# Design review: an antibody Fv against RsfS

The Fv covers a surface of ribosomal silencing factor RsfS, from Mesoaciditogaceae, where acidic loops lie beside aromatic and aliphatic side chains. The structures and binding effects described here are computed rather than measured, and they may be mistaken.

Target sequence: MSTLRKICDEILKEEDPNLVLLKMKGLSYLTDYFVIVTANSNVNMRSIRDRILEILKAANHHVIFYDKGDDHDWMIIDAGEMVIHIFTKQAREFYDIESLWSDTDRLDPKEV

Starting design: VH: EVQLQQSGTVLARPGASVKMSCEASGYTYKSLIIHWVKQRPGQGLEWIGAINHRRGLTSYIQKFKGKAKLTAVTSTTSVYMELSSLTNEDSAVYYCTLIDPLVDLHYWGQGTLVTVSA VL: EIVLTQSPVTLSVTPGDSVSLSCRASRDVSIYLHWFQQTSHESPRLLIKYTSTLDSGIPSRFSGSGSGTDFTLSINSVETEDFGMYFCQQTQDIIVTFGGGTKLEIK

Structure prediction before any mutation:
């Protein structure tokens, strides 16, 4: 099972994650995938972040950068070939990331 | 190249309202987020609020809730800011700026000068 | 709201001097701290994005460093066109904030 699949499976354990997986076209970003998830609180954001980081560590997958702090509306984990975006509901609605990249392929998280 | 064109100078009396515009050109993305910034003469930059043009969703700093109103026309790239109940404290240059951390765009309009005098 | 405190308020130098400008955030802003230059009566100009990345066309004498709450803009060998105002900006939150600015002036 790919590292991407394991990450998606972990996110799907959340009650209402609104998980979206996009295959990027290489337009404005140097990554292959966006993984987009909604967290219900700052504590939940940090929990999701930390669980994803453990999966990446267990797979020996290099992490270029990740947001370490508390009280964020938006956190990222940059793992090179994939970038994970963790949003609060309000920030996700405001930034409208899916509409920005509507020309990308939307993948089924359960089939990767 | 992205350009933000703002409407011209406004002279207004206390108690009036003013509506100014910001229009983007050269922007190729479907979602446009425009931020508004106030700068009084000789002073720093003060963020007012932002609007997602496509969604019409807005965010304001508390100081400007009820003072500023952001709107957008979805069939164009135009956004508007209306300032109400003008006082001398509202005399400033108002910038629109395109800040979208998802696509890393930092563009500024030329500014709209608002002068409020009796 | 995240408060950004810049210091010093004014910095008087001679061309050729090297300087550092400070920006401190009231809470963690990760790397989402940007630096702008504003010379008289013009729109601000982006210098440094995401703490340390020079914007296109910005001279290499400018550099940025820091993370979290403490950030520095450095200018190696100030040139005459560098005099003006410098602002930091955070974009960690939807509500964006700016520092009060540092005026770089000729001694």
């Amino acid at each position: 099972m790919s590292t991407l699949r394991k990450i998606c499976d972990e996110i799907l354990k959340e009650e209402d994650p609104n998980l979206v997986l996009l295959k990027m076209k290489g337009l404005s970003y140097l990554t292959d995938y966006f993984v987009i998830v909604t967290a219900n609180s700052n504590v939940n954001m940090r929990s999701i972040r930390d669980r994803i980081l453990e999966i990446l560590k267990a797979a020996n997958h290099h992490v270029i950068f990740y947001d370490k702090g508390d009280d964020h509306d938006w956190m990222i984990i940059d793992a090179g070939e994939m970038v994970i975006h963790i949003f609060t509901k309000q920030a996700r609605e405001f930034y409208d990331i899916e509409s920005l990249w509507s020309d990308t392929d939307r993948l089924d998280p359960k089939e990767v | 190249e992205v350009q933000l064109q703002q409407s011209g100078t406004v002279l207004a009396r206390p108690g009036a309202s003013v509506k100014m515009s910001c229009e983007a050109s050269g922007y190729t993305y479907k979602s446009l987020i425009i931020h508004w910034v106030k700068q009084r003469p000789g002073q720093g930059l003060e963020w007012i609020g932002a609007i997602n043009h496509r969604r019409g969703l807005t965010s304001y700093i508390q100081k400007f809730k009820g003072k500023a109103k952001l709107t957008a026309v979805t069939s164009t790239t135009s956004v508007y800011m209306e300032l109400s109940s003008l006082t001398n404290e509202d005399s400033a240059v108002y910038y629109c700026t395109l800040i979208d951390p998802l696509v890393d765009l930092h563009y500024w309009g030329q500014g709209t000068l608002v002068t409020v005098s009796a | 709201e995240i408060v950004l405190t810049q210091s010093p308020v004014t910095l008087s130098v001679t061309p050729g001097d090297s300087v550092s400008l400070s920006c401190r955030a009231s809470r963690d802003v990760s790397i989402y701290l940007h630096w702008f230059q504003q010379t008289s009566h013009e729109s601000p100009r982006l210098l440094i994005k995401y703490t340390s990345t020079l914007d296109s066309g910005i001279p290499s004498r400018f550099s940025g460093s820091g993370s979290g709450t403490d950030f520095t803009l450095s200018i190696n060998s100030v040139e005459t066109e560098d005099f003006g105002m410098y602002f930091c900006q955070q974009t960690q939150d939807i509500i964006v904030t700016f520092g009060g600015g540092t005026k770089l002036e000729i001694k």

Numbering is sequential along each chain and follows no antibody scheme. Each step is built on and compared with the incumbent, the best design so far.

## Step 1: heavy-chain Y29I and light-chain S30V

Heavy-chain Y29I with light-chain S30V is computed to be unfavorable, so the starting design remains the incumbent. In CDR-H1, Y29 rests against target L100, whereas isoleucine finds no lasting partner. In CDR-L1, valine cannot keep the serine's hydrogen bond to target D67, and nearby light-chain R27 and D28 lose their bonds to the target loop at D71 and H72. Either replacement could account for the decline.

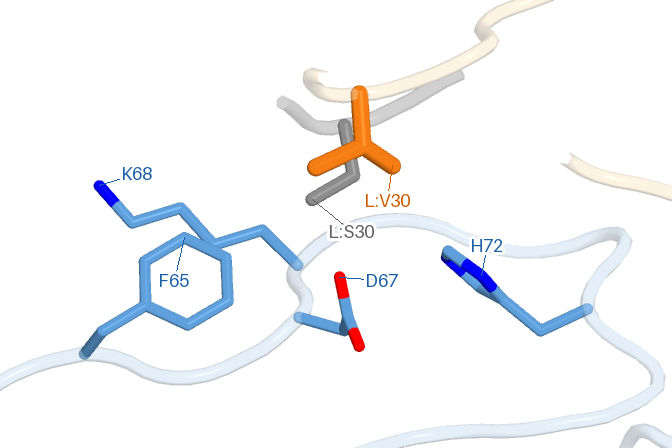
Light-chain S30V, with the old side chain in gray, the new one in orange, and target F65, D67, K68 and H72 in blue. Here and below, any dashes link polar atoms that lie close in one sampled model; only those that persist from model to model count as bonds in the text.

## Step 2: heavy-chain S31A and light-chain Q92R

Heavy-chain S31A with light-chain Q92R is favored by the calculation, and both carry forward. The CDR-H1 alanine keeps the contact with target L100 and adds D96. In CDR-L3, arginine reproduces the glutamine's hydrogen bonds to target H72 and the W74 backbone. Its positive charge may suit this acidic loop, although some contacts disappear elsewhere and neither replacement is tested alone.

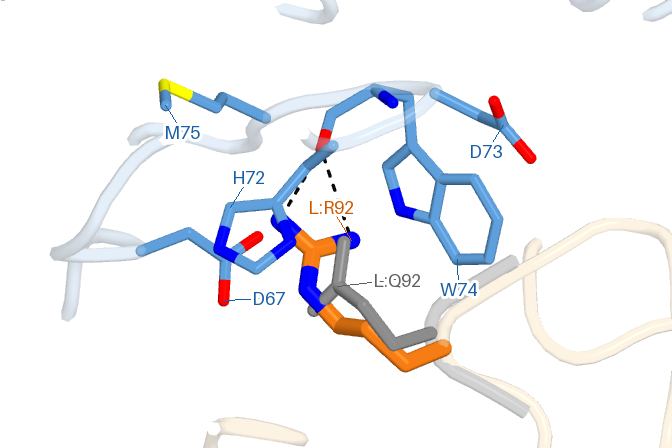
Light-chain Q92R beside target D67, H72, D73 and W74.

## Step 3: heavy-chain L102I/V103L and light-chain S52R

The predicted effect of heavy-chain L102I/V103L with light-chain S52R is neutral, and the incumbent stays. In CDR-H3, isoleucine meets the same hydrophobic cluster as leucine: target W74, F87, Y95 and I97. Its neighbor L103 keeps target L100 but loses W101. Position 52 in CDR-L2 makes no sustained contact with either side chain.

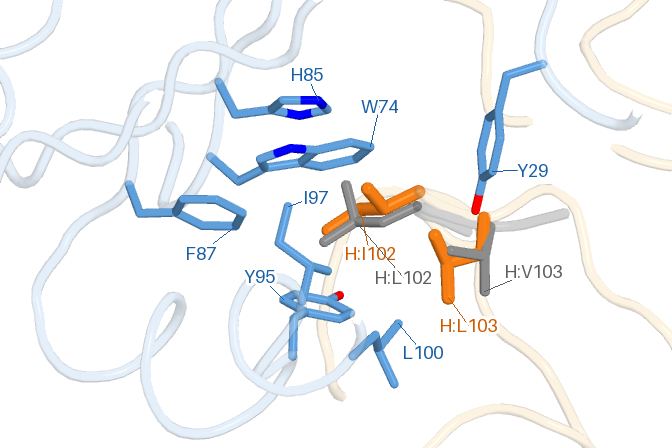
Heavy-chain L102I/V103L among target W74, F87, Y95, I97 and L100.

## Step 4: heavy-chain N52R and light-chain T91M/D93Y

Heavy-chain N52R with light-chain T91M/D93Y is expected to reduce affinity sharply, and the set is dropped. In CDR-H2, arginine keeps the asparagine's hydrogen bond to the target F94 backbone and also reaches Y95 and D96. However, heavy-chain R54 loses its salt bridge to target D96, perhaps because another arginine crowds an already positive loop.

In CDR-L3, M91 loses a faint contact with target W74, while Y93 removes a negative charge near target D73 and bonds to the D71 backbone. These new hydrogen bonds do not rescue the combination.

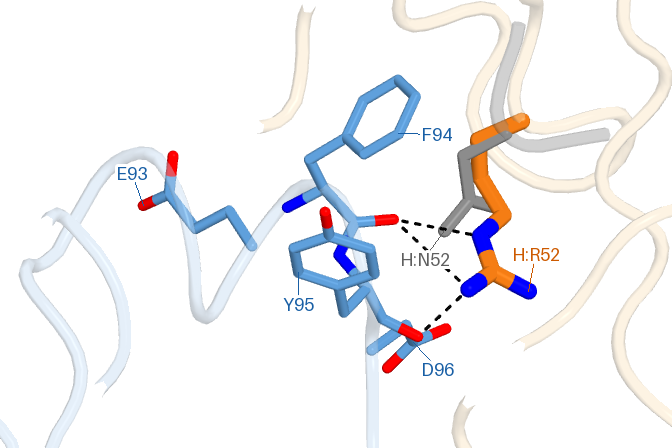
Heavy-chain N52R with target E93, F94, Y95 and D96.

## Step 5: heavy-chain A31S and light-chain S30G/R92Q

Heavy-chain A31S with light-chain S30G/R92Q is disfavored by the calculation and is not kept. The heavy-chain serine loses contact with target D96. Light-chain G30 gives up the hydrogen bond to target D67, and Q92 holds target H72 but lacks the bond to the W74 backbone. The result agrees with step 2, which this step reverses, though the glycine may add a cost of its own.

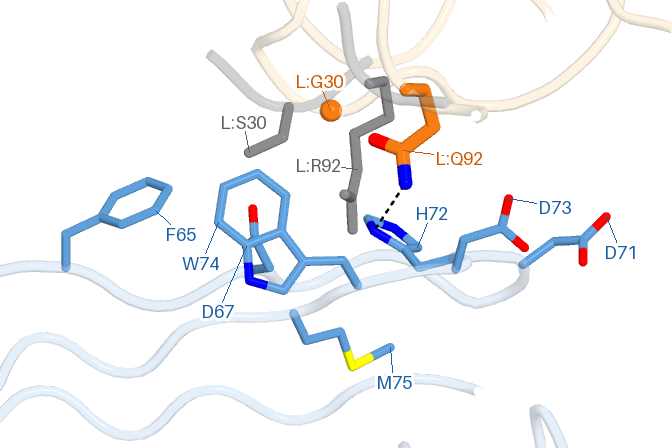
Light-chain S30G/R92Q near target F65, D67, H72 and W74.

## Step 6: heavy-chain D100Q

The predicted effect of heavy-chain D100Q is positive, and it joins the incumbent. This CDR-H3 aspartate only grazes target Y95 and L100, whereas glutamine settles against L100. Heavy-chain K30 gains a backbone hydrogen bond to that same leucine, and R54 and R55 add contacts with target D96 and E93, although heavy-chain P101 loses target W74 and Y95.

As the only replacement, D100Q earns the credit. A neutral amide probably sits more easily than a carboxylate beside a leucine on an acidic surface.

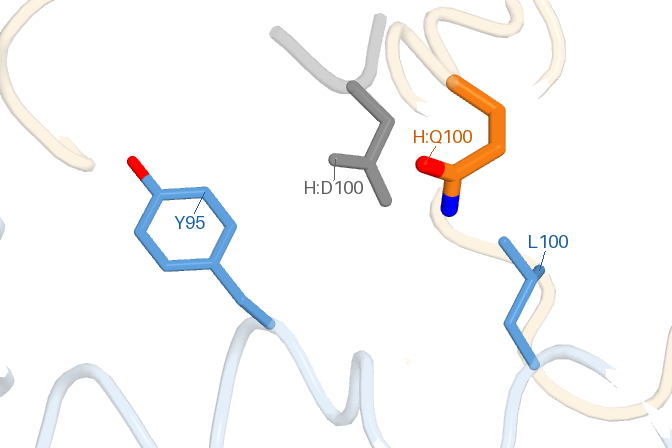
Heavy-chain D100Q beside target Y95 and L100.

## Step 7: heavy-chain L102I

Heavy-chain L102I is computed to be neutral, so leucine stays. In the incumbent it lies against target F34, I97 and L100, and isoleucine extends that patch to W74 and W101. As in step 3, the site appears to accept either isomer, and the wider contact brings no evident benefit.

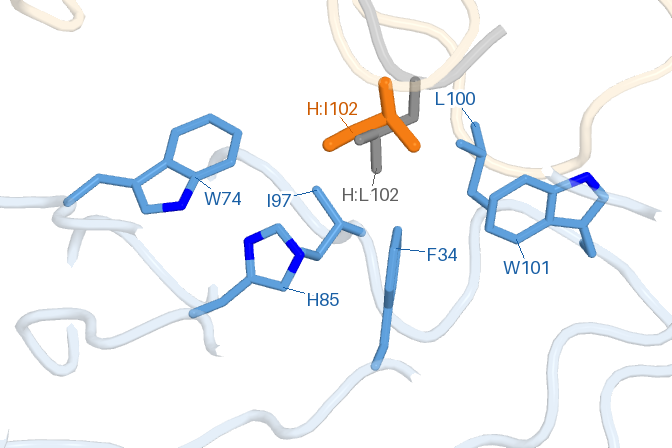
Heavy-chain L102I among target F34, W74, I97, L100 and W101.

## Step 8: light-chain T53N

Light-chain T53N is expected to leave affinity about the same and is not adopted. Neither threonine nor asparagine at this CDR-L2 position engages the target consistently, which probably explains the indifference.

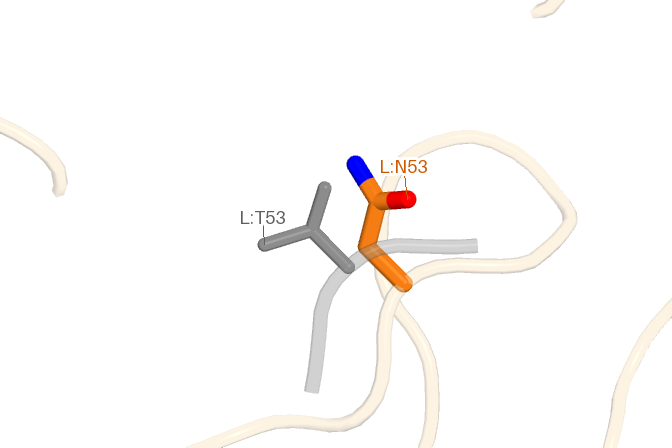
Light-chain T53N, with no target residue close enough to draw.

## Step 9: light-chain S30G/Y32F/R92Q

Light-chain S30G/Y32F/R92Q is strongly disfavored by the calculation, and the incumbent stands. In CDR-L1, Y32 lies against target D67 and hydrogen-bonds to it, while phenylalanine, lacking the hydroxyl, contacts target I76 instead. Q92 exchanges contact with target H72 for a bond to the W74 backbone, and position 30 is marginal before and after. CDR-H1 also loses contacts with target L100 and W101. The missing hydroxyl is a plausible cause, but this step does not isolate it.

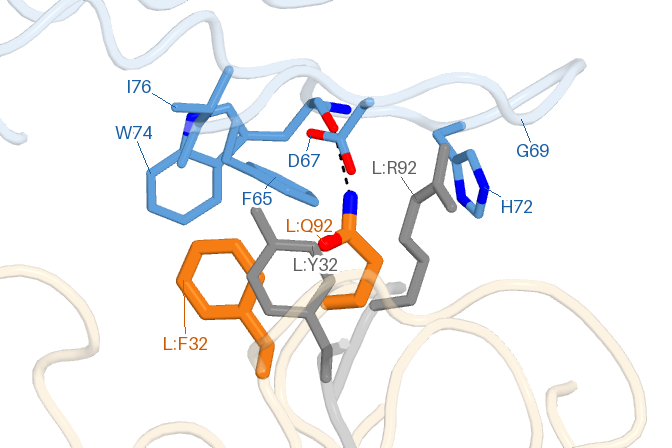
Light-chain Y32F/R92Q with target D67, H72, W74 and I76.

## Step 10: heavy-chain S59A and light-chain I31P/R92F

Heavy-chain S59A with light-chain I31P/R92F is expected to enhance affinity, and all three carry forward. Light-chain R92 by now only leans on target H72, and phenylalanine covers both D71 and H72, suggesting that a broad ring can serve here without a positive charge. Light-chain P31 preserves the contact with target F65 and may stiffen CDR-L1. Heavy-chain position 59 remains at the fringe of target F94. The share of each replacement is unknown.

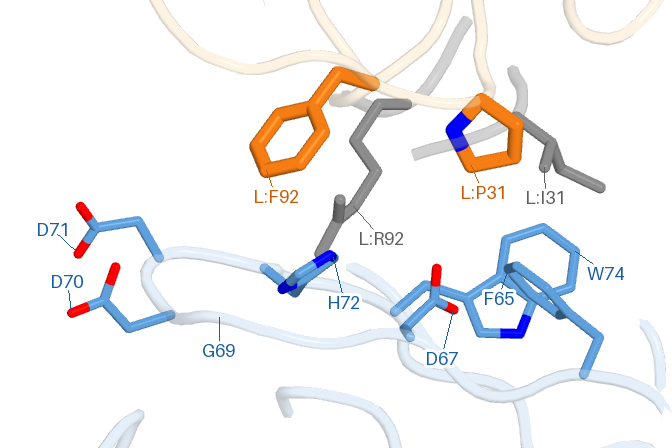
Light-chain I31P/R92F near target F65, D67, D71 and H72.

## Step 11: light-chain I94M

Light-chain I94M is neither favored nor disfavored by the calculation, so isoleucine remains. Both CDR-L3 side chains nestle against the target helix at A91, F94 and Y95. With methionine, the residue also reaches target Q90 and forms a backbone hydrogen bond to D73. Its greater flexibility may offset those additions.

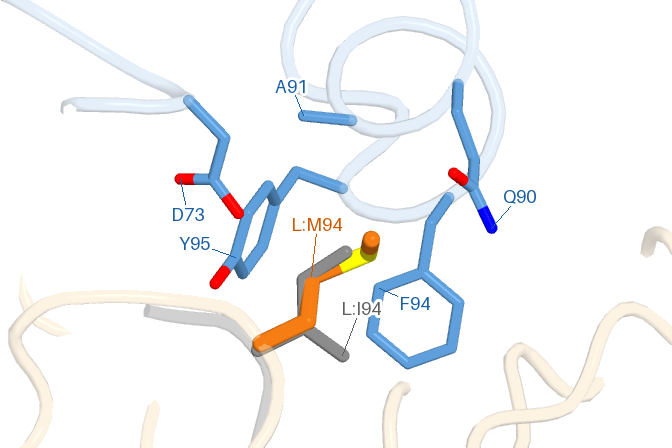
Light-chain I94M with target D73, Q90, A91, F94 and Y95.

## Step 12: heavy-chain K30Y and light-chain Y32R/F92L

The predicted effect of heavy-chain K30Y with light-chain Y32R/F92L is strongly negative, and none is retained. Heavy-chain Y30 loses the lysine's contact with target S99 and its backbone bond to L100, while its CDR-H1 neighbors let go of target L100 and W101. Light-chain L92 keeps target H72 but loses D71. Light-chain R32 forms a salt bridge with target D67 and reaches W74 and I76, yet this attractive pairing does not appear to compensate for the losses.

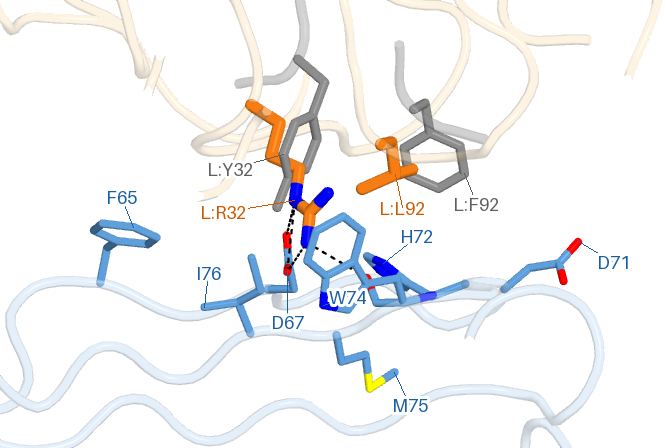
Light-chain Y32R/F92L beside target D67, D71, H72, W74 and I76.

## Step 13: heavy-chain L57I and light-chain D93E

Heavy-chain L57I with light-chain D93E is computed to make little difference, leaving the incumbent unchanged. In CDR-H2, isoleucine covers target E93 and F94 just as leucine does. The CDR-L3 glutamate keeps the aspartate's charge and its glancing approach to target D73 and Y95. Contacts gained elsewhere bring no apparent advantage.

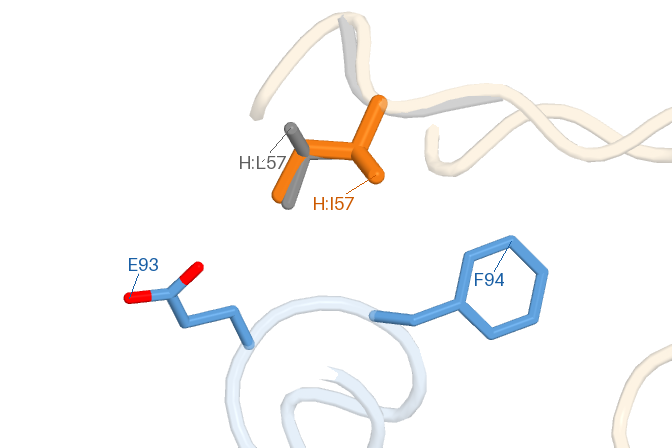
Heavy-chain L57I beside target E93 and F94.

## Step 14: heavy-chain Y27W/R54G/L102S

Heavy-chain Y27W/R54G/L102S is computed to be highly unfavorable and is discarded. Glycine removes the R54 salt bridge to target D96. The small, polar S102 only skims the hydrophobic patch where leucine meets target F34, I97 and L100. W27 in CDR-H1 makes firmer contact with target L100, but heavy-chain K30 loses its backbone bond there. The lost salt bridge and hydrophobic burial are both likely contributors.

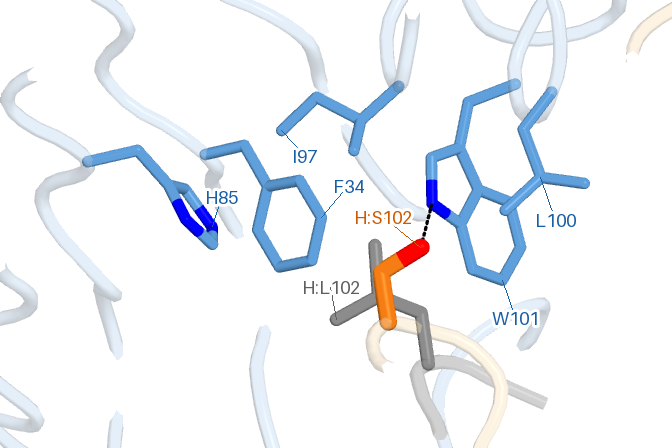
Heavy-chain L102S among target F34, H85, I97, L100 and W101.

## Step 15: heavy-chain A31S/V103L

The predicted effect of heavy-chain A31S/V103L is negligible, and the incumbent holds. Serine adds hydrogen bonds to the target backbone at Y95 and D96, while leucine reaches target L100 as well as W101. Heavy-chain N52 and R54 each give up some contact with target D96, which may cancel the gains.

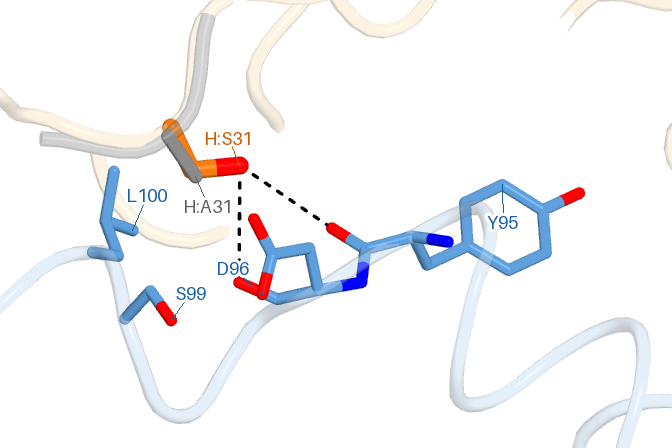
Heavy-chain A31S with target Y95, D96, S99 and L100.

## The resulting design

The best design is the incumbent from step 10, carrying heavy-chain S31A/S59A/D100Q and light-chain I31P/Q92F relative to the start. The calculation strongly favors it over the starting Fv, and its interface is predicted with confidence.

Final design: VH: EVQLQQSGTVLARPGASVKMSCEASGYTYKALIIHWVKQRPGQGLEWIGAINHRRGLTAYIQKFKGKAKLTAVTSTTSVYMELSSLTNEDSAVYYCTLIQPLVDLHYWGQGTLVTVSA VL: EIVLTQSPVTLSVTPGDSVSLSCRASRDVSPYLHWFQQTSHESPRLLIKYTSTLDSGIPSRFSGSGSGTDFTLSINSVETEDFGMYFCQQTFDIIVTFGGGTKLEIK

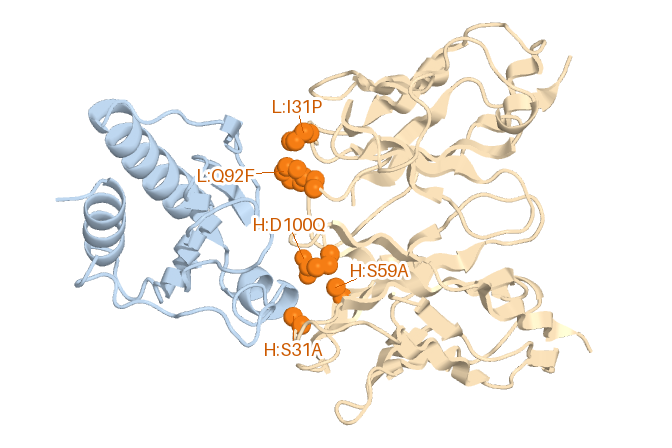
The final complex, with the target in pale blue, the binder in pale orange, and side chains that differ from the start as orange spheres.

## What this target wants from a binder

Around target F34, I97, L100 and W101, the predictions favor an uncharged CDR-H3 surface: glutamine over aspartate at heavy-chain 100, leucine or isoleucine at 102, and valine or leucine at 103. D100Q is the only gain traced to a single replacement. Heavy-chain Y29, K30 and a small residue at 31 complete the contacts around target L100.

Along target E93 to D96, the favored designs keep heavy-chain N52, R54 and R55 as polar partners. They cover target F94 with nonpolar side chains: heavy-chain I33, leucine or isoleucine at heavy-chain 57, and isoleucine or methionine at light-chain 94.

From target F65 to H72, the preferred light-chain combination is P31 against F65, Y32 bonded to D67, and F92 across D71 and H72.

The predictions argue against another arginine at heavy-chain 52, against stripping heavy-chain 54 or 102 down to small residues, and against replacing light-chain Y32 or heavy-chain Y29 and K30. Valine and glycine at light-chain 30 also appear only in disfavored designs. All these cautions rest on combined replacements. Added contacts alone are a poor guide, since several designs gain them without any predicted benefit.